Q: The target is a YbhB/YbcL family Raf kinase inhibitor-like protein from Nonomuraea: MGLVLLVSGCAGFISRSEAKEIAEINVSSPDLREGEPLPREYGCEGRQGSPPLRWSSEPLPQARSIAIVADSHTSSESAVQWVLYNIPATTTELGPGASESPPEGSAQARVTSGKPGYQPPCDKGLSYRFTVYTLQGRVQVAQGAPLSAVLKEIADKTIARGRLTAVHIE

The starting design is a 74-residue minibinder: QQDGIFSDDEKDRIRMAMYMFRSALNTFEKKFEKKIKKGEGDPAEVSPLIRIVRILKRILKKIMKIFNKLEAAQ

Folding the sequences together gives this model.
Amino acid sequence: MGLVLLVSGCAGFISRSEAKEIAEINVSSPDLREGEPLPREYGCEGRQGSPPLRWSSEPLPQARSIAIVADSHTSSESAVQWVLYNIPATTTELGPGASESPPEGSAQARVTSGKPGYQPPCDKGLSYRFTVYTLQGRVQVAQGAPLSAVLKEIADKTIARGRLTAVHIE
Amino acid sequence: QQDGIFSDDEKDRIRMAMYMFRSALNTFEKKFEKKIKKGEGDPAEVSPLIRIVRILKRILKKIMKIFNKLEAAQ
């Protein structure tokens, strides 16, 4: 039952009748630059946890929350490494290690590893993407909800998006 | 229409959908495996469902590989 519904939902996300203006978020970091390596301190050999991120966009009156999704991929493998959601809409930055001290009111999903919080990547051949979403609502999921439910809420409520990509670990 | 180019928004939605689908398949697989372990449900009915889920996971892995190659080429 759920498999059929999920497949249908994927097709609906591609539908042009639903794809409207998604505003751009400018994503930056004091420690990351687009197209450059992820510093070693934010990989599995480091001790800093999640990297610092900063974001900005045009004012969006409908903004209600911020979500961050980090993922990694090669040509053959992909993993979600971090999902932090229900960040207050007025928040514009996170310091290093925010996964261990997340903003008040925010929550973290269980990711591809099955664990919540930032999962530092180990594979040096991976591309690492940090995507920031502005949502027109809060993510409303039950405690312990699967990653699919959290991602559906993010996808359904996104009104702005931007990303910062690192291309391997130092 | 086909100009061969998905927008960044469309690529993000496709990627998110693939992650959602994989997460759901993993959840179903664990649920069915737990039922067999507990002796709940008919193994003749549950075992084929696990096999179908595992087939779908392999197909999805191939689709994700193709998508990653297409995204890198653009």

How does it sit?

A: Mainly along its first helix. Binder Asp9 and Asp12 form salt bridges with target Arg161, while binder Met16 and Met20 nestle around target Leu151. Binder Tyr19 hydrogen-bonds to target Asp71, and the second helix lies along target residues 73 to 78. All structures and outcomes here are predictions rather than measurements, and real binding may differ.

Q: In the first trial, is binding gained or reduced with D8E, M16K and K65T?

A: Sharply reduced, by prediction, with no reliable pose. Met16 lies against target Tyr133, Leu151 and Ile154, where a charged lysine would plausibly be costly, though the three replacements aren't separated. The start remains the working design.

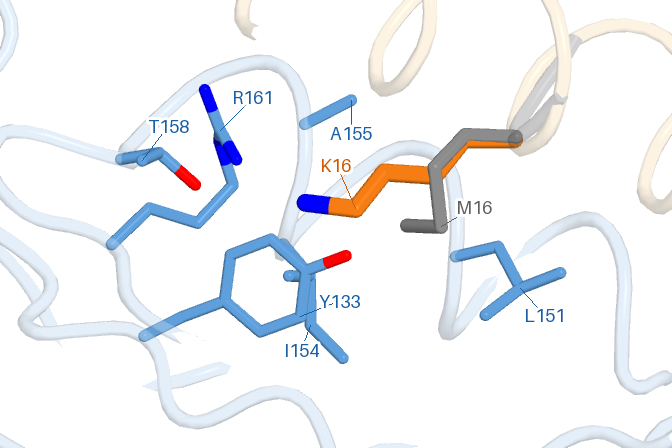
M16K on the earlier pose near target Tyr133, Leu151 and Ile154, with old side chains gray, new ones orange and target residues blue. Dashes in these pictures mark polar contacts in a single prediction; only those that persist from model to model count as bonds in the text.

Q: What is your verdict on R22K with F28Y: a help, a hindrance or neither?

A: Neither, as modelled, so they aren't adopted. Lys22 keeps arginine's hydrogen bond to the backbone of target Ser78 but loses the one to target Thr112. Tyr28 newly touches target Leu6.

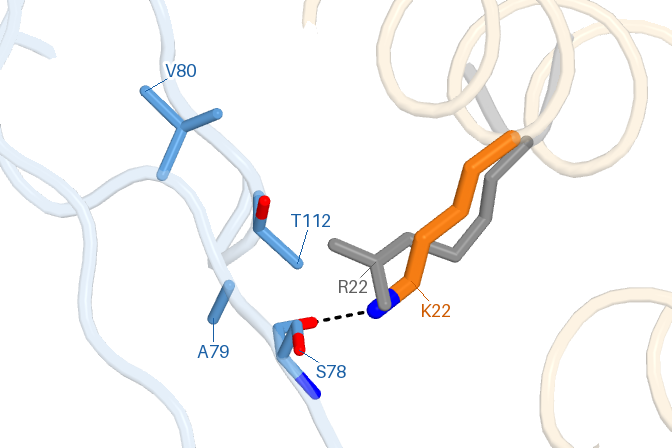
R22K near target Ser78 and Thr112.

Q: Do R22Q, K65R and I66L damage binding?

A: They don't; predicted binding improves, and this becomes the working design. Gln22 also keeps the backbone bond to target Ser78, suggesting that it needs no positive charge. Arg65 hydrogen-bonds to the backbone of target Ser75, where lysine only leaned on target Ser76. Position 66 stays off the interface.

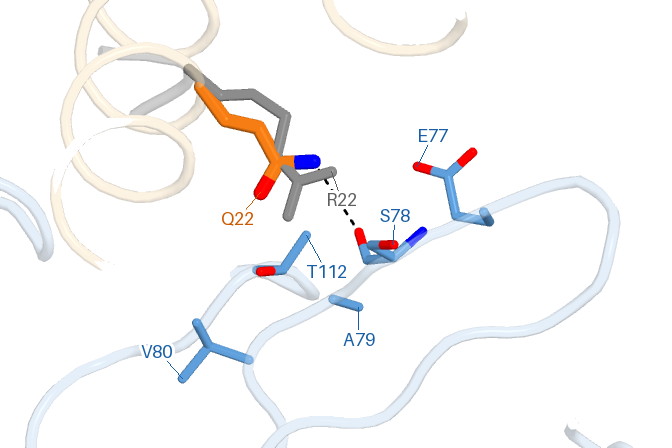
R22Q near target Ser78 and Thr112.

Q: Would dropping the variant with Y19I, S23G and R65E mean missing a better binder?

A: No, drop it; predicted binding falls steeply, leaving no dependable pose. Isoleucine lacks Tyr19's hydroxyl for target Asp71, glycine removes the side chain resting on target Leu147 and Ser148, and Glu65 brings negative charge near target Glu77. Any of these could contribute.

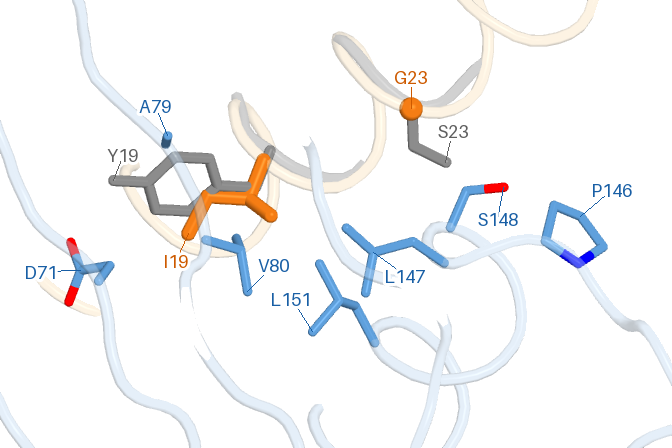
Y19I and S23G on the earlier pose near target Asp71, Leu147 and Ser148.

Q: Is the variant with D9A, K61E and N68Y predicted to be the better binder?

A: No, predicted worse. Ala9 gives up a salt bridge to target Arg161, and Glu61 gives up one to target Glu77. Tyr68 still meets target His73, but its hydrogen bond moves from target Ser78 to Ser127. The lost charge pairs are a plausible cause.

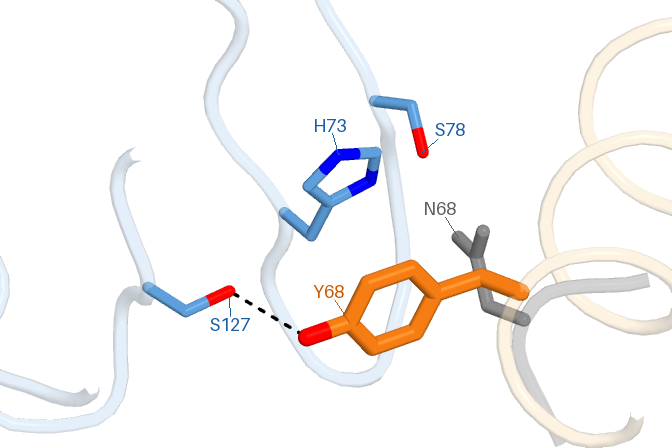
N68Y near target His73, Ser78 and Ser127.

Q: Can R15F, M20I and L70I be regarded as beneficial?

A: No, they are predicted to be detrimental. Phe15 removes a like-charge encounter with target Arg129 and adds contact with target His73. Ile20 keeps methionine's partners, target Ser148, Leu151 and Lys152, and position 70 has none. The contacts don't explain the decline.

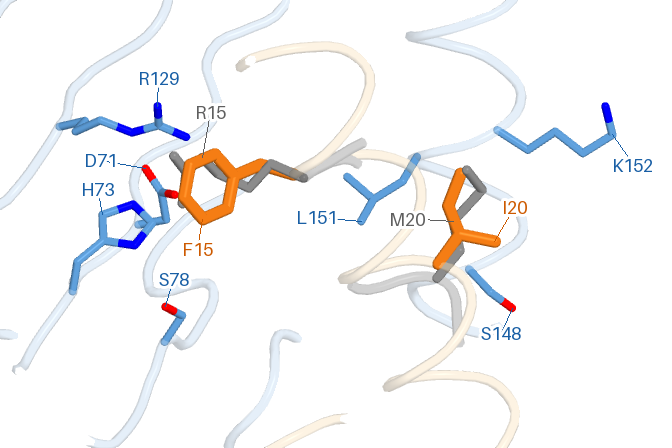
R15F and M20I near target His73, Arg129 and Leu151.

Q: Do Y19L and T27S gain or reduce binding?

A: They reduce it, in the prediction. Leu19 still touches target Asp71 and Val80, but loses the hydrogen bond to the former and contact with target Ser78 and Ala79. Position 27 only grazes target Pro146 either way, so losing the tyrosine is the likelier cause.

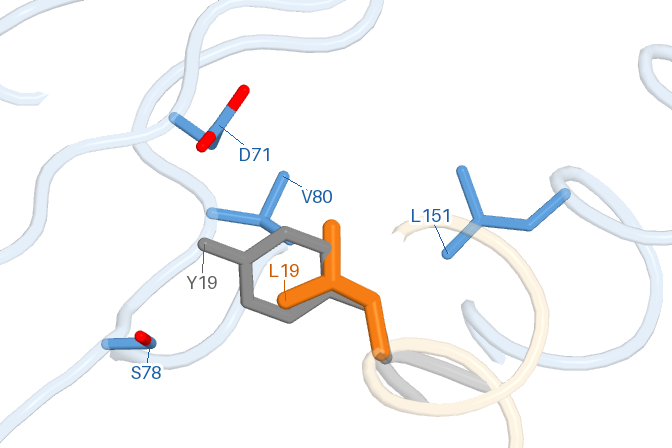
Y19L near target Asp71, Ser78 and Val80, with the old binder laid onto the new pose.

Q: Are D9N, M20I and S47R a help, a hindrance or neither?

A: A predicted help, and all three join the working design. Asn9 trades its salt bridge with target Arg161 for a hydrogen bond, and also touches target Ile22 and bonds to its backbone. Ile20 keeps the same neighbours, and Arg47 makes no lasting contact. Asn9's new reach may matter, but it isn't tested alone.

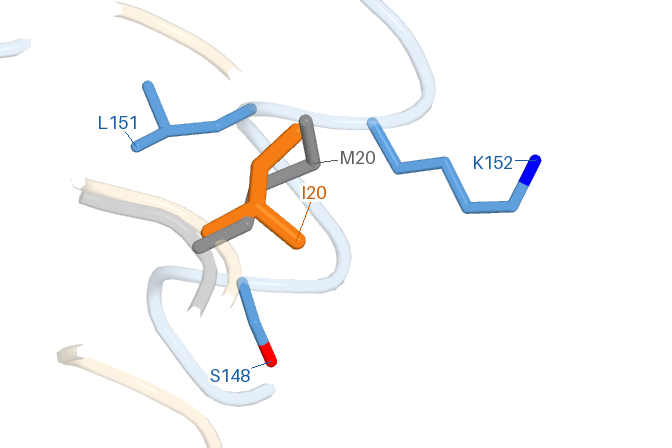
M20I near target Ser148, Leu151 and Lys152.

Q: Assess whether D8Y, D12K and R65H damage binding.

A: They do; predicted binding suffers badly, and no trustworthy pose emerges. Asp12 pairs with target Arg161 and hydrogen-bonds to target Tyr133, so lysine there probably turns attraction into repulsion. Tyr8 removes another nearby acid, and His65 shortens the side chain touching target Ser75 and Ser76.

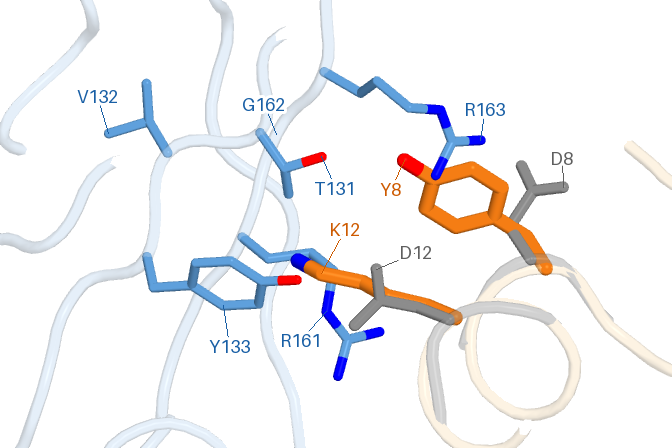
D12K and D8Y on the earlier pose near target Tyr133, Arg161 and Arg163.

Q: I'm tempted to drop Y19V with K61Y. Would I miss a better binder?

A: No, binding is expected to decline greatly, and the placement becomes uncertain. Valine cannot make Tyr19's hydrogen bond to target Asp71, and Tyr61 cannot make lysine's salt bridge to target Glu77. Either loss may be responsible.

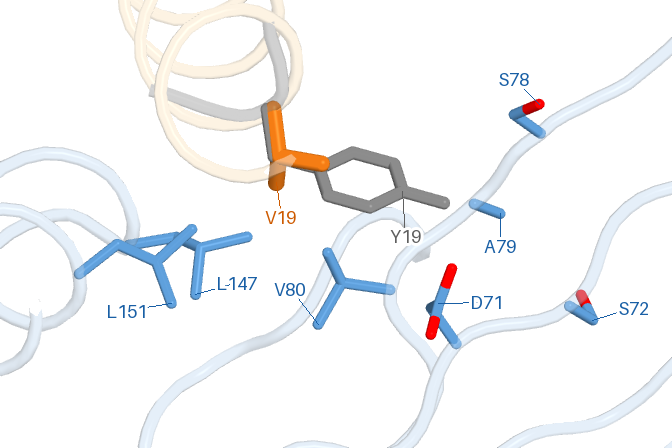
Y19V on the earlier pose near target Asp71, Ser78 and Val80.

Q: Is the variant with Y19T and F28A predicted to bind better?

A: Yes, predicted better, and it becomes the working design. The pose shifts: Thr19 gives up target Asp71 and hydrogen-bonds to target Ser78, while binder Arg15 gains a bond to target His73. Position 28 has no lasting contact before or after. Threonine is shaped like valine but shares tyrosine's hydroxyl, which may be what suits this site, though F28A could contribute.

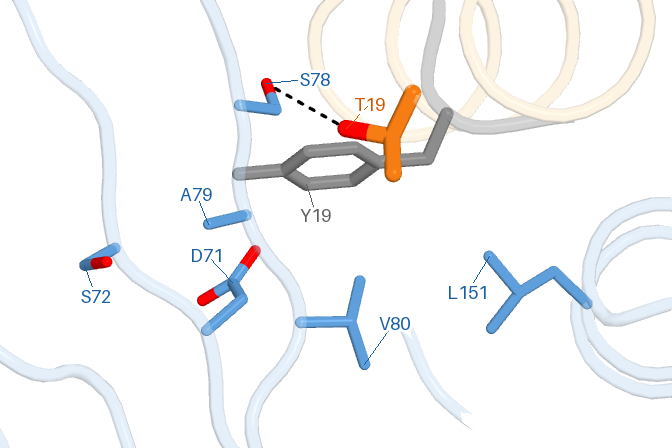
Y19T near target Asp71, Ser78 and Val80.

Q: Can D12L with T19N be considered beneficial?

A: No, the pair is modelled as detrimental. Asp12 now forms salt bridges with target Arg129, Arg161 and Arg163, which leucine cannot replace. Asn19 bonds to target Asp71 instead of Ser78. Binder Asp8 picks up a salt bridge to target Arg163, apparently without making up the loss.

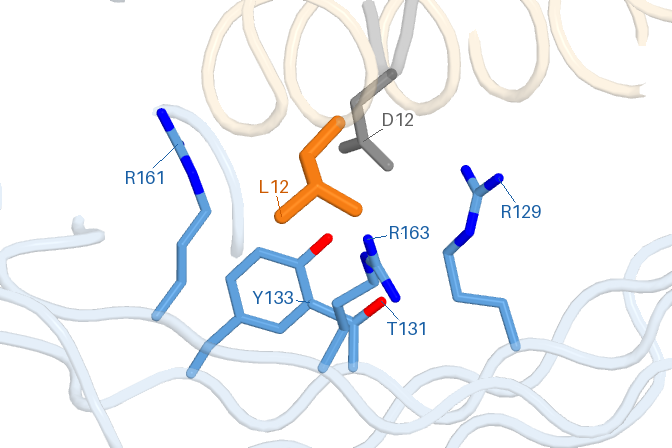
D12L near target Arg129, Arg161 and Arg163.

Q: Is binding gained or reduced with I14T, R15F and L60V?

A: Greatly reduced, by prediction. Phe15 lies against target His73, Ser78 and Arg129 but cannot keep arginine's hydrogen bond to the histidine. Binder Asn68 also loses its bond to the backbone of target Thr74. Positions 14 and 60 have little or no target contact, so their replacements might act through the binder's fold.

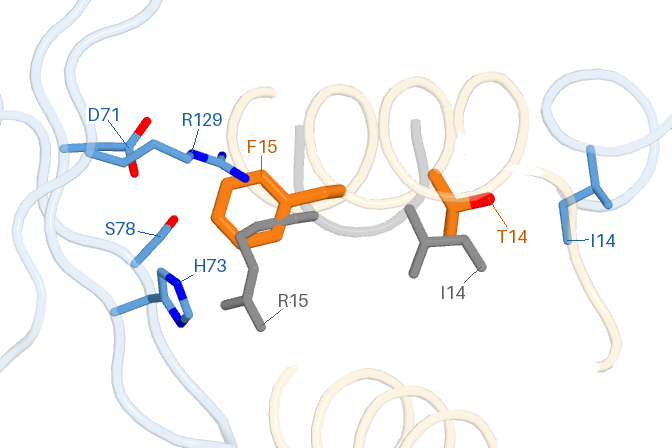
R15F and I14T near target Ile14, His73 and Arg129.

Q: What is your verdict on D12A, R13K and R65K?

A: A large predicted hindrance. Ala12 loses the salt bridges to the target's arginines. Lys13 touches target Phe13 instead of bonding to the backbone of target Lys20, and Lys65 loses the backbone bond to target Ser75. Binder Arg15 and Thr19 lose their hydrogen bonds too.

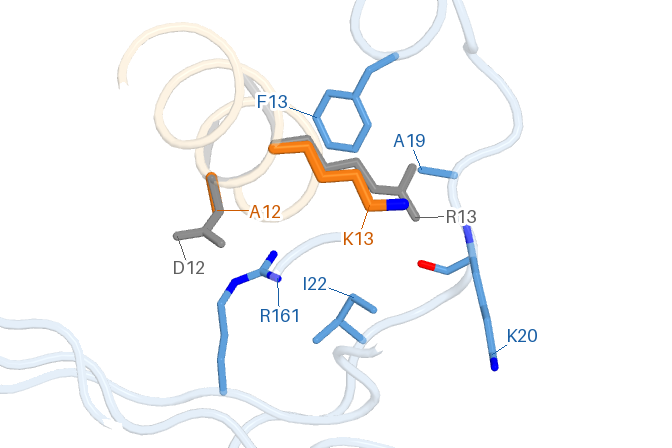
R13K and D12A near target Phe13, Lys20 and Arg161, with the old binder laid onto the new pose.

Q: Do I14T, R15F and N26K damage binding?

A: They do, severely, as modelled. Phe15 again lacks the bond to target His73, and binder Ser23 loses its bond to target Ser148. Lys26 newly touches target Thr112, while Thr14 stays clear. Every Phe15 variant so far declines, which suggests that arginine suits the site despite its like-charged neighbour, though R15F never appears alone.

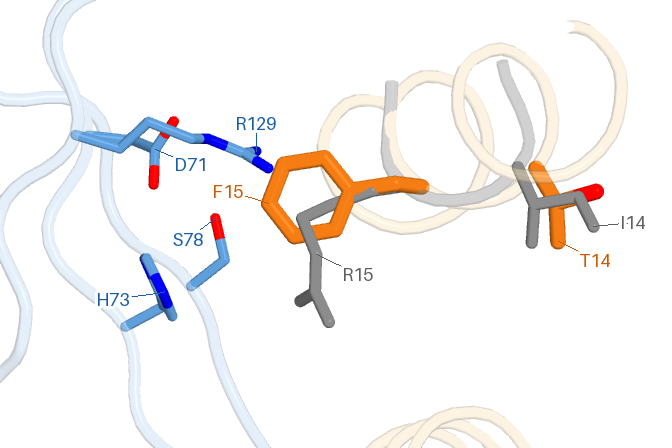
R15F and I14T near target Asp71, His73 and Arg129.

Q: Would leaving out I20K with M64E mean missing a better binder?

A: No, predicted binding drops far, with no credible pose. Lys20 would put positive charge against target Leu151 and Lys152. Met64 lies along target Ser76, Glu77 and Ser78, where glutamate would face another acid. Both could introduce repulsion.

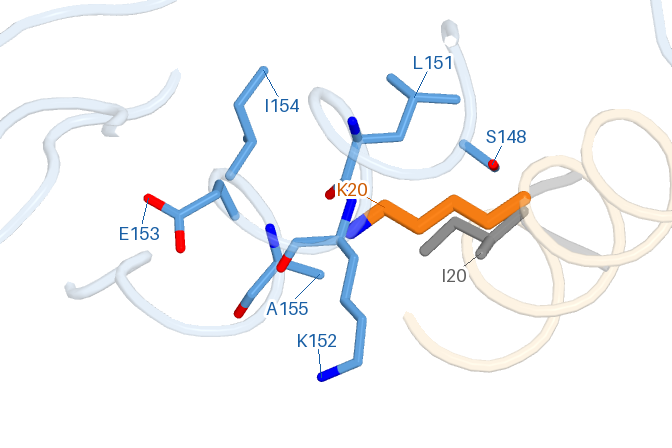
I20K on the earlier pose near target Ser148, Leu151 and Lys152.

Q: Is the variant with I20M, S23M and N68S predicted to be the better binder?

A: No, predicted far worse, and its position is unresolved. Methionine served at position 20 earlier, so the others are likelier causes. Met23 may crowd target Leu147 and Ser148, where serine makes a hydrogen bond, and Ser68 may be too short for asparagine's bonds to the backbone of target Thr74 and Ser75.

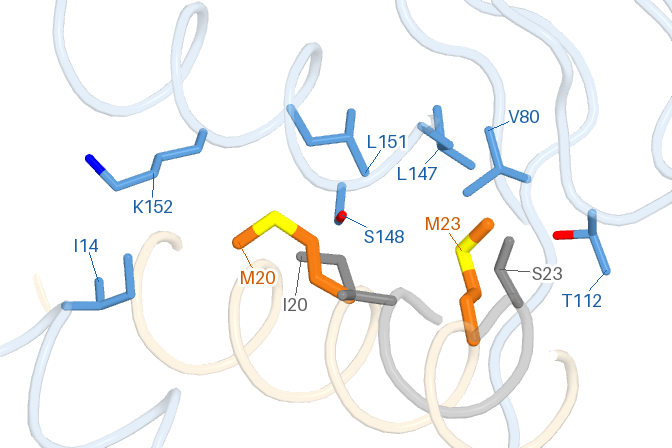
I20M and S23M near target Leu147, Ser148 and Leu151.

Q: Can D8A, K61L and R65N be regarded as beneficial?

A: No, they are predicted to be strongly detrimental. Leu61 still touches target Glu77 but loses the salt bridge, and Ala8 loses a backbone bond to target Arg161. Asn65 still bonds to target Ser75. The pose shifts, and binder Arg15 and Thr19 lose their hydrogen bonds.

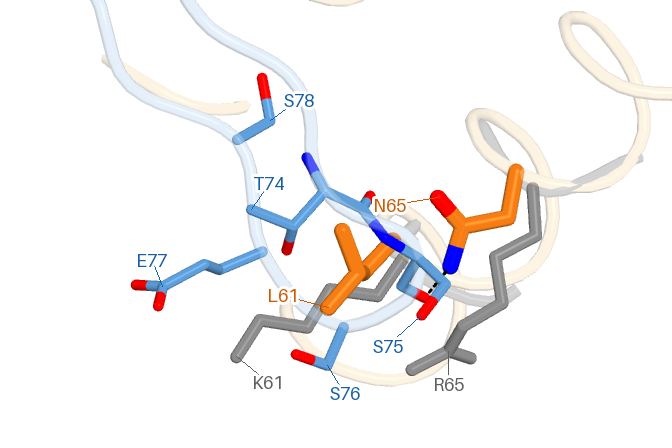
K61L and R65N near target Ser75, Ser76 and Glu77, with the old binder laid onto the new pose.

Q: Which design comes out best overall?

A: The one carrying D9N, Y19T, M20I, R22Q, F28A, S47R, K65R and I66L. It is predicted to bind far better than the start, with a confidently modelled interface: QQDGIFSDNEKDRIRMAMTIFQSALNTAEKKFEKKIKKGEGDPAEVRPLIRIVRILKRILKKIMRLFNKLEAAQ

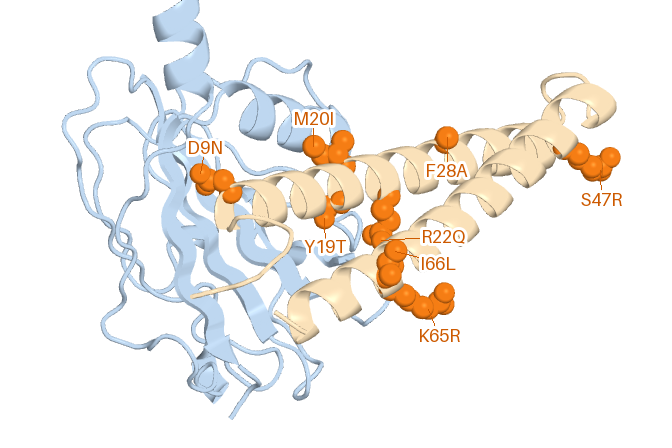
The final complex, with the target pale blue, the binder pale orange and side chains that differ from the start as orange spheres.

Q: What does this target want from a binder?

A: Since replacements come in groups, individual roles are inferred. On the binder's first helix, the predictions favor an acid at 12 facing the target's arginines, and hydrophobic side chains at 16 and 20 around target Leu151. They favor hydrogen bonders elsewhere: Asn9 for target Arg161, Arg15 for target His73, Thr19 and Gln22 for target Ser78, and a small Ser23 for target Ser148. On the second helix, they favor Lys61 opposite target Glu77, with Met64, Arg65 and Asn68 along the neighbouring target loop.

They argue against removing the charge at binder positions 12 or 61, lysine at 16 or 20, phenylalanine at 15, purely aliphatic side chains at 19, glycine or bulk at 23, and acids near target Glu77.